# Mutations in an antibody Fv modelled against a Spirochaetota HPt domain-containing protein

The binder covered a mostly helical surface of the target, an HPt domain-containing protein from Spirochaetota, where glutamates and lysines lay among small polar and hydrophobic side chains. All structures and binding effects here were computed, and would need confirming by experiment.

Target sequence: MEHFDKIALIKRVKNNDSLLSKLIEIAKEDIPEDIKTLEIQFKNAEYSKMKETAHSIKGTGLNMSFDYLAEIALELEKINETEYNSIPELITSLKNEFALLLKEL

Starting Fv: VH: EVQLVESGGGLVQPGGSLRLSCAASGFTVRSRYIHWVRQAPGKGLEWVGLIYPKFNQIIYDPKFQDRATISADNSKNTAYLQMNSLRAEDTAVYYCARQASGSLRYWGQGTLVTVSS VL: DIQMTQSPSSLSASVGDRVTITCRASRDINDYLNWYQQKPGKAPKVLIYYADKLQEGVPSRFSGSGSGTDYTLTISSLQPEDFATYYCLQMYDNVLTFGQGTKVEIK

Co-folded model of the target and the binder:
């Protein structure tokens, strides 16, 4: 599957090209800012806040039909304390997923 | 016990192709970053690319983008590096490595590719 | 790509010496910096991750420091088994890059 399901997003906005373009530009600004925020929260061991930021990234991903991004964010949101050693890999996955999405947008 | 074993190296002619395998055990390739790194004789380490099969993430160093294909077969728990249009400067030991905790934590033994007439 | 400039390219030192190796990134890599040791005929081994975190099983004479674009590996008291080549790796960018390596020779 491609990283961006453009057809699904076009259906979600009912073929409104102006809305589509606006949503894409907002996501291009918001997602990297949220990833930066999440990284800082992880560095500071602020795990509850990190999960709230992951929830926000998941919401953006679902709204934009960025299914892989949303799934990665969900894993961060629901991560339990015994799995905190995998947080760096999930952060890597968010950053790589966004870079791949940019190439398809 | 985490293990990675590269195979498929050997002697190839310039212009040829080769497919390297990275067979993994002790973890599932589908849900991990697998990296390919090479080292020409007497030279430094050079990152080739990565795969994360679960999310179809495949990223290459741009210098290899046109001639390399990284893939995985989850049923065989194996990652692959296909190299085409091989040149003498592609002679190297090729390693696969698994990412963990923000580093390339686990490495295979490497497989030697020699590109020679 | 983020360029990693590692220095020196090689050095000679005596057992017991304090050894310092530096990496400079072409832009801020936010502490996503690893240090690796490689001995001849062997795969690399991670010593330090996330700039200053010591990998389990690595002797405490190894330490990492730095931030932003400038990072340092220090060996506080060089031992005979530390004869090796050392590499930095940035993992901030989606395209990873190694420094060119520092060969450490014991006098």

The prefixes H: and L: mark the binder's heavy and light chains, each numbered sequentially; unprefixed residues belong to the target. Each variant was compared with the parent sequence, meaning the best design up to that point.

## H:Y33→W

In CDR-H1, H:Y33 packed against T92 and S93 and hydrogen-bonded to S93 and N96. The tryptophan variant was far inferior by the score and was discarded. It could not be placed reliably on the target, possibly because the larger indole did not fit against this helix.

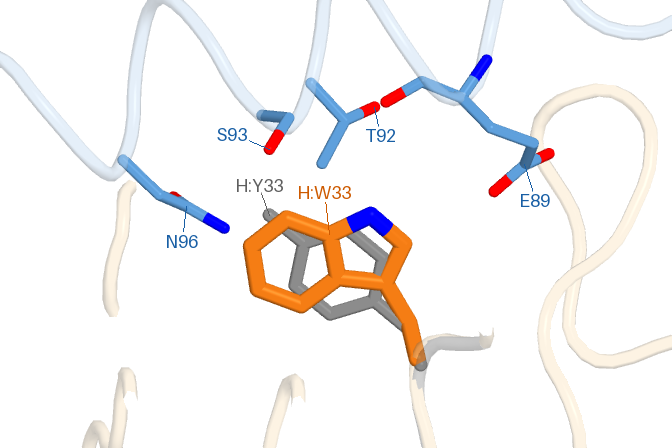
H:Y33→W with E89, T92, S93 and N96, showing the old side chain in gray, the new one in orange and target residues in blue. Dashes in these pictures mark polar contacts in a single prediction; the discussion ignores those that don't recur across predictions.

## H:A100→S

H:A100, in CDR-H3, only grazed E89. Serine proved superior by the score and entered the parent sequence. It too made little contact with E89, while H:N56 lost its hydrogen bond to the M1 backbone, so the contacts did not explain the gain.

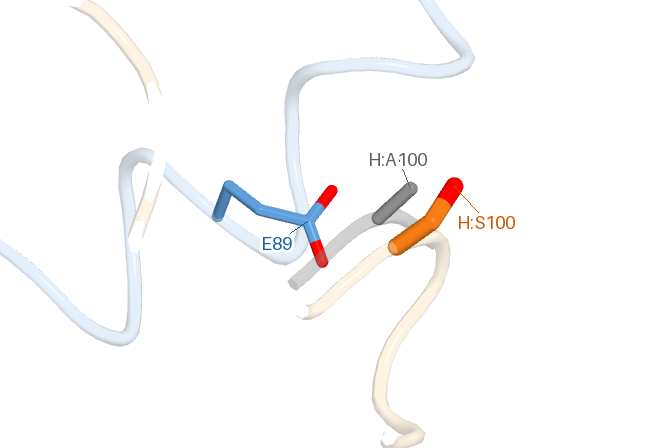
H:A100→S beside E89.

## H:Y33→F

In the new parent, H:Y33 still rested on T92 and S93, with hydrogen bonds to the S93 backbone and N96. Removing its hydroxyl gave a variant superior by the score, which was carried forward. Phenylalanine packed against E89, T92 and S93; H:Y52 and H:Q57 gained packing on S93, and H:S101 gained a hydrogen bond to the N85 backbone. Closer packing may have outweighed the lost polar contacts.

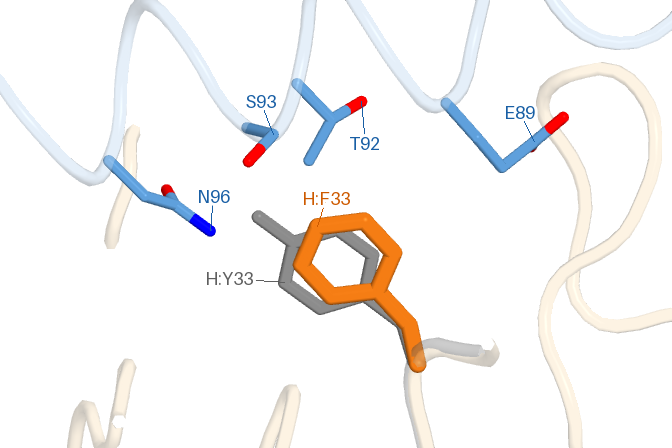
H:Y33→F with E89, T92, S93 and N96.

## H:S101→T

H:S101, in CDR-H3, hydrogen-bonded to the N85 backbone and, through its own backbone, to E89. By the score, threonine was far inferior, and serine stayed. H:T101 scarcely reached either residue, and H:Q99 lost its contacts with E89 and T92. The added methyl group probably disturbed the seating of the loop.

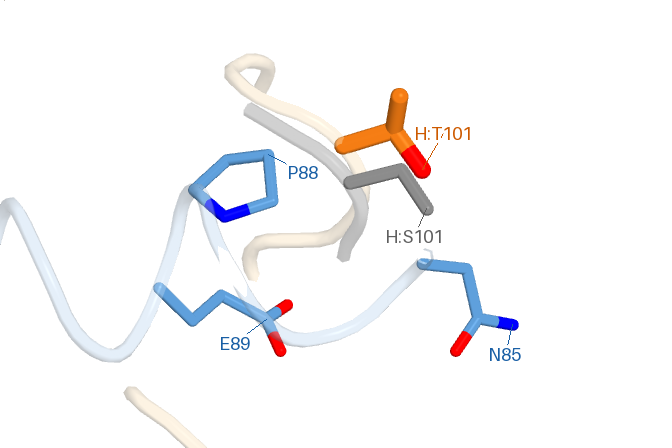
H:S101→T with N85, P88 and E89.

## L:D31→E

L:D31, in CDR-L1, formed a salt bridge with K43. The longer acid was inferior by the score and was not kept. The salt bridge survived, but the distant bond from H:S101 to N85 did not, suggesting that the extra length shifted the binder slightly.

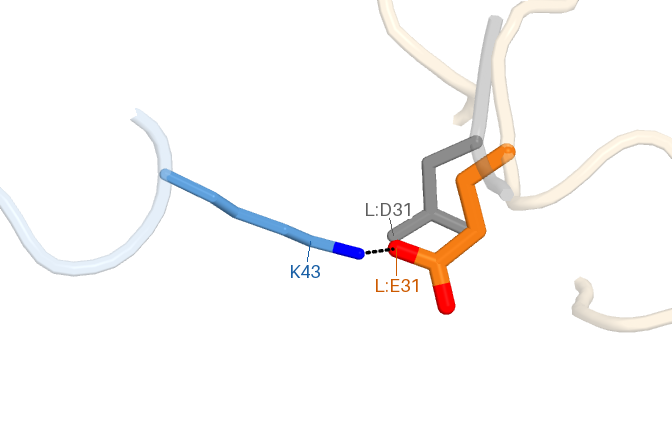
L:D31→E beside K43.

## H:R32→H

H:R32, in CDR-H1, had no persistent contact with the target. The histidine variant was superior by the score and became the parent sequence. Histidine made no lasting contact either; an effect on loop shape or overall charge was possible, but the contacts offered no explanation.

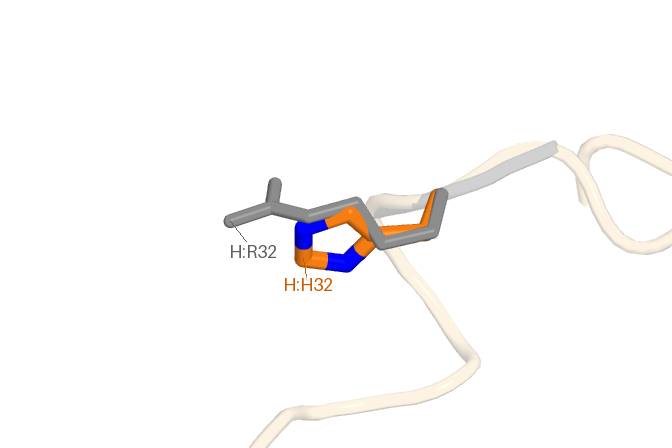
H:R32→H, with no target residue near enough to be drawn.

## H:S31→N

The neighboring H:S31 also lacked a stable target contact. Asparagine was comparable by the score, so the parent was retained. It likewise stayed clear of the target, which probably accounted for the tolerance.

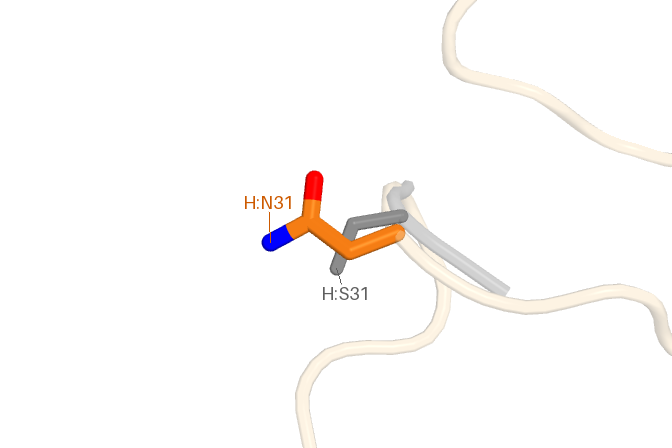
H:S31→N, with no target residue within drawing range.

## L:Y32→R

L:Y32, in CDR-L1, both packed against E39 and hydrogen-bonded to it. Arginine was rejected as far inferior by the score. The binder adopted a different pose, in which L:R32 formed a salt bridge with D30. A charge complementary to E39 apparently could not substitute for the aromatic ring and its hydroxyl.

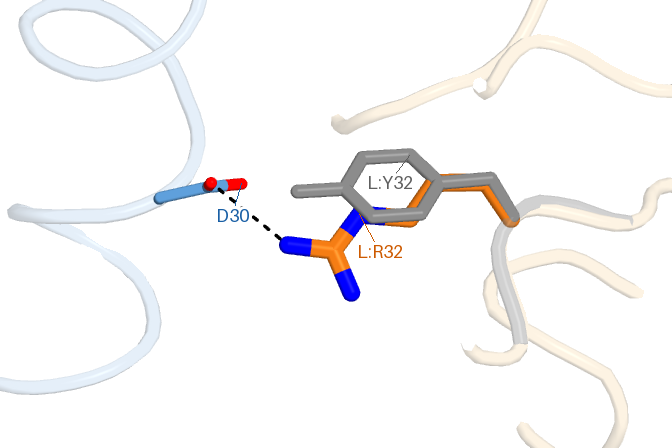
L:Y32→R with the target's D30.

## H:F33→W

H:F33 lay against E89, T92 and S93. Tryptophan, now tested in this later parent, was far inferior by the score, and phenylalanine remained. Again no dependable pose emerged, strengthening the inference that the indole was too bulky here.

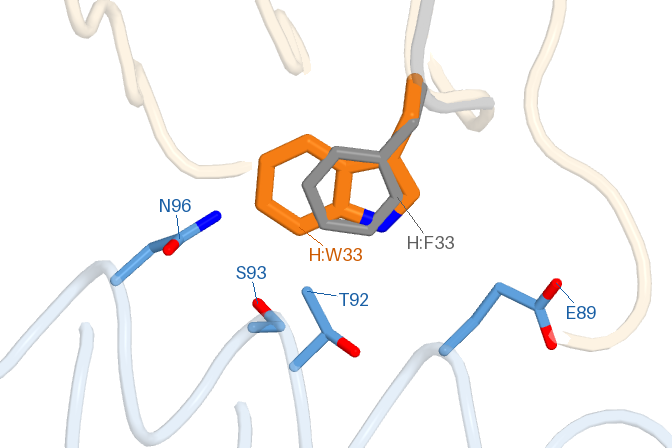
H:F33→W with E89, T92, S93 and N96.

## H:Q99→T

H:Q99, in CDR-H3, hydrogen-bonded to E89 and T92 and packed against E89. This mutation yielded a design far inferior by the score and was dropped. Threonine kept the packing but neither hydrogen bond, presumably because it was too short. The bond from H:S101 to N85 and the packing of L:Y32 on E39 also disappeared.

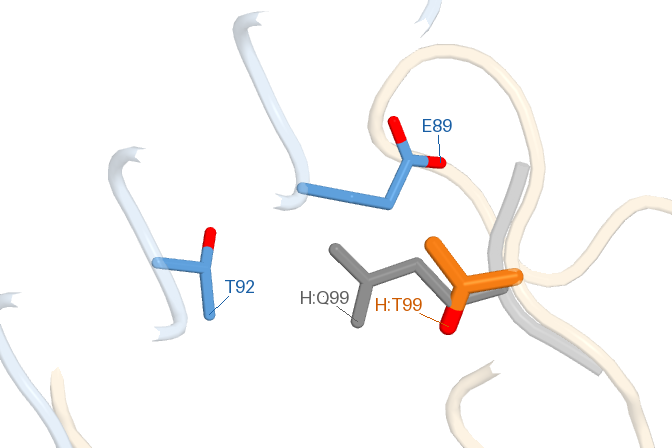
H:Q99→T with E89 and T92.

## H:F33→M

Methionine replaced the ring that covered E89, T92 and S93. The two designs were about equal by the score, and the parent stood. H:M33 packed against the same residues; H:F55 gained packing on L90 and H:I59 on L100, while H:Q99 lost its hydrogen bond to T92. The position seemed to need moderate nonpolar bulk more than aromaticity.

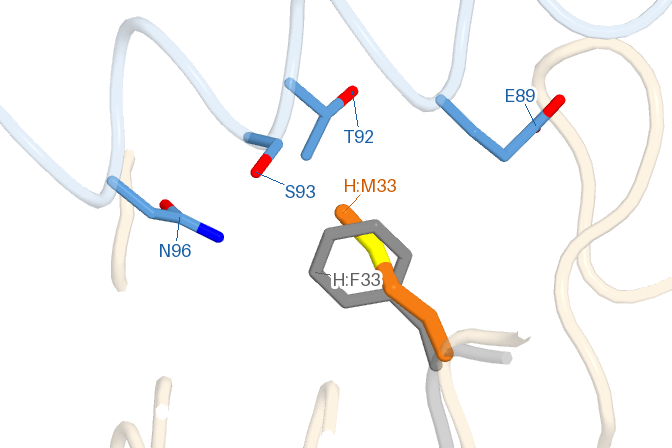
H:F33→M with E89, T92, S93 and N96.

## H:G102→S

H:G102, in CDR-H3, made a backbone hydrogen bond to E89. Adding a side chain left the variant far inferior by the score, so glycine was kept. The bond to E89 persisted, but that from H:S101 to N85 was lost. This small change did not fully explain the drop; the loop may have required glycine's compactness or backbone freedom.

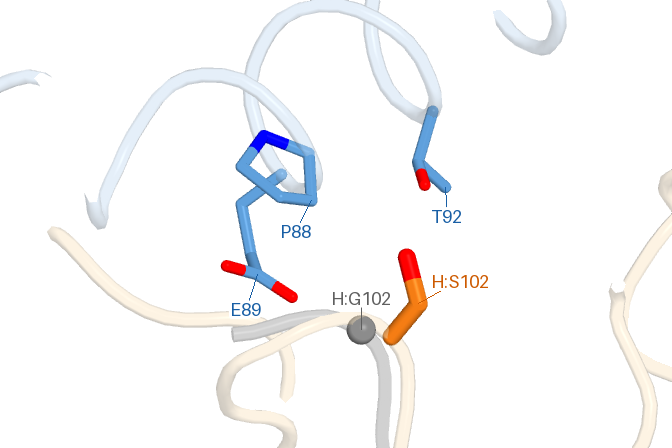
H:G102→S with P88, E89 and T92.

## L:N94→G

L:N94, in CDR-L3, hydrogen-bonded to the K95 backbone and to N96, and packed against A99. Glycine was roughly equivalent by the score and was not adopted. It retained only a glancing contact with N96, implying that the asparagine's interactions added little net predicted affinity.

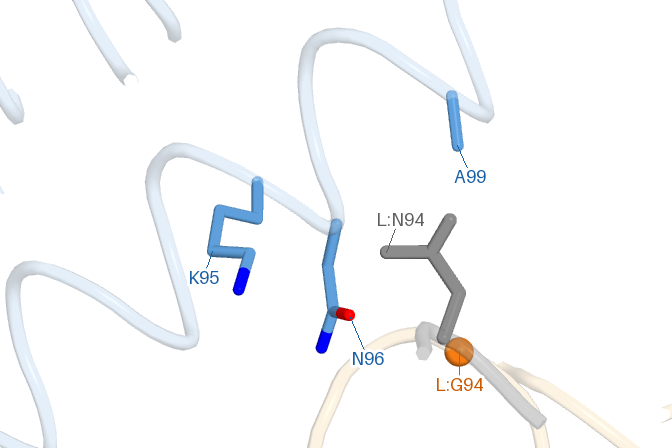
L:N94→G with K95, N96 and A99.

## H:Q57→V

H:Q57, in CDR-H2, hydrogen-bonded to E97 and to the side chain and backbone of S93, and packed against S93 and L100. The score placed valine far below the parent, and this inferior variant was set aside. The binder moved to another pose, with H:V57 against K6, I7 and I10. Short and nonpolar, valine could not supply the hydrogen bonds that likely anchored the original orientation.

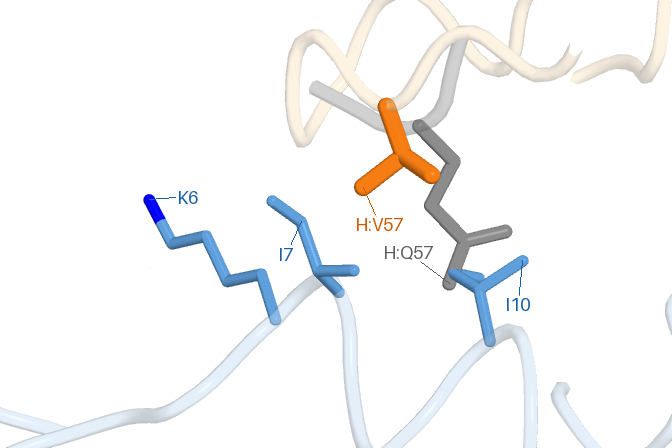
H:Q57→V with K6, I7 and I10.

## L:Y50→R

L:Y50, in CDR-L2, lightly brushed F42 and K43. With arginine, the design was far inferior by the score, and the parent was unchanged. No reliable pose was obtained. Repulsion from K43 was a plausible cause, though the slight original contacts could not establish it.

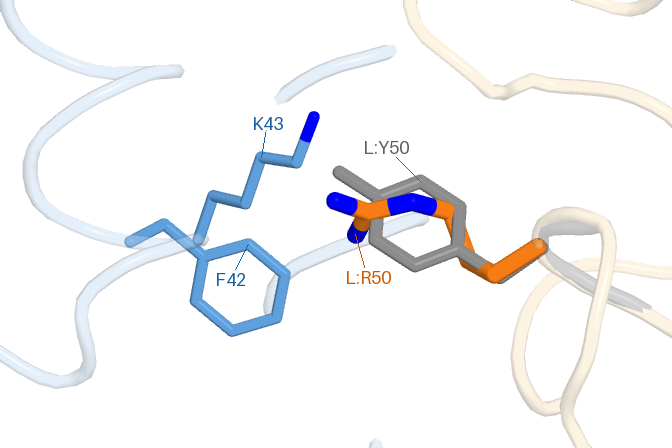
L:Y50→R with F42 and K43.

## The resulting design and the target's preferences

The best design carried H:R32→H/H:Y33→F/H:A100→S. It was far superior to the starting Fv by the score, and its interface was predicted with confidence.

Final Fv: VH: EVQLVESGGGLVQPGGSLRLSCAASGFTVRSHFIHWVRQAPGKGLEWVGLIYPKFNQIIYDPKFQDRATISADNSKNTAYLQMNSLRAEDTAVYYCARQSSGSLRYWGQGTLVTVSS VL: DIQMTQSPSSLSASVGDRVTITCRASRDINDYLNWYQQKPGKAPKVLIYYADKLQEGVPSRFSGSGSGTDYTLTISSLQPEDFATYYCLQMYDNVLTFGQGTKVEIK

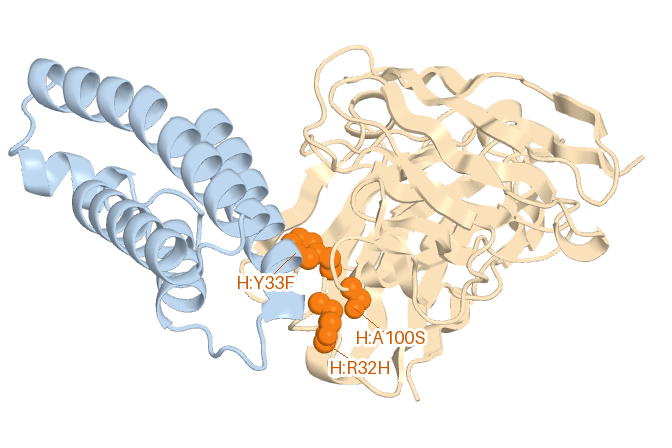
The final complex, with the target in pale blue, the binder in pale orange and side chains differing from the start as orange spheres.

The predictions favored an interface centered on the helix bearing E89, T92, S93 and E97. They preferred a medium-sized nonpolar side chain at H:33, phenylalanine or methionine, and the long polar reach of glutamine at H:57 and H:99. In CDR-H3, serine at H:101 and glycine at H:102 suited the close approach to N85 and E89. Serine at H:100 and histidine at H:32 were also favored, for reasons the contacts left open.

On the light chain, the models favored tyrosine at L:32 against E39 and aspartate at L:31 opposite K43, whereas H:31 and L:94 tolerated the substitutions tested. The salt bridge from H:K54 to E75 and the packing of H:F55 on Y68, E71 and I72 persisted, but neither position was mutated. The predictions argued against tryptophan at H:33, added bulk at H:101 or H:102, short branched replacements for either glutamine, a longer acid at L:31, and arginine at L:32 or L:50.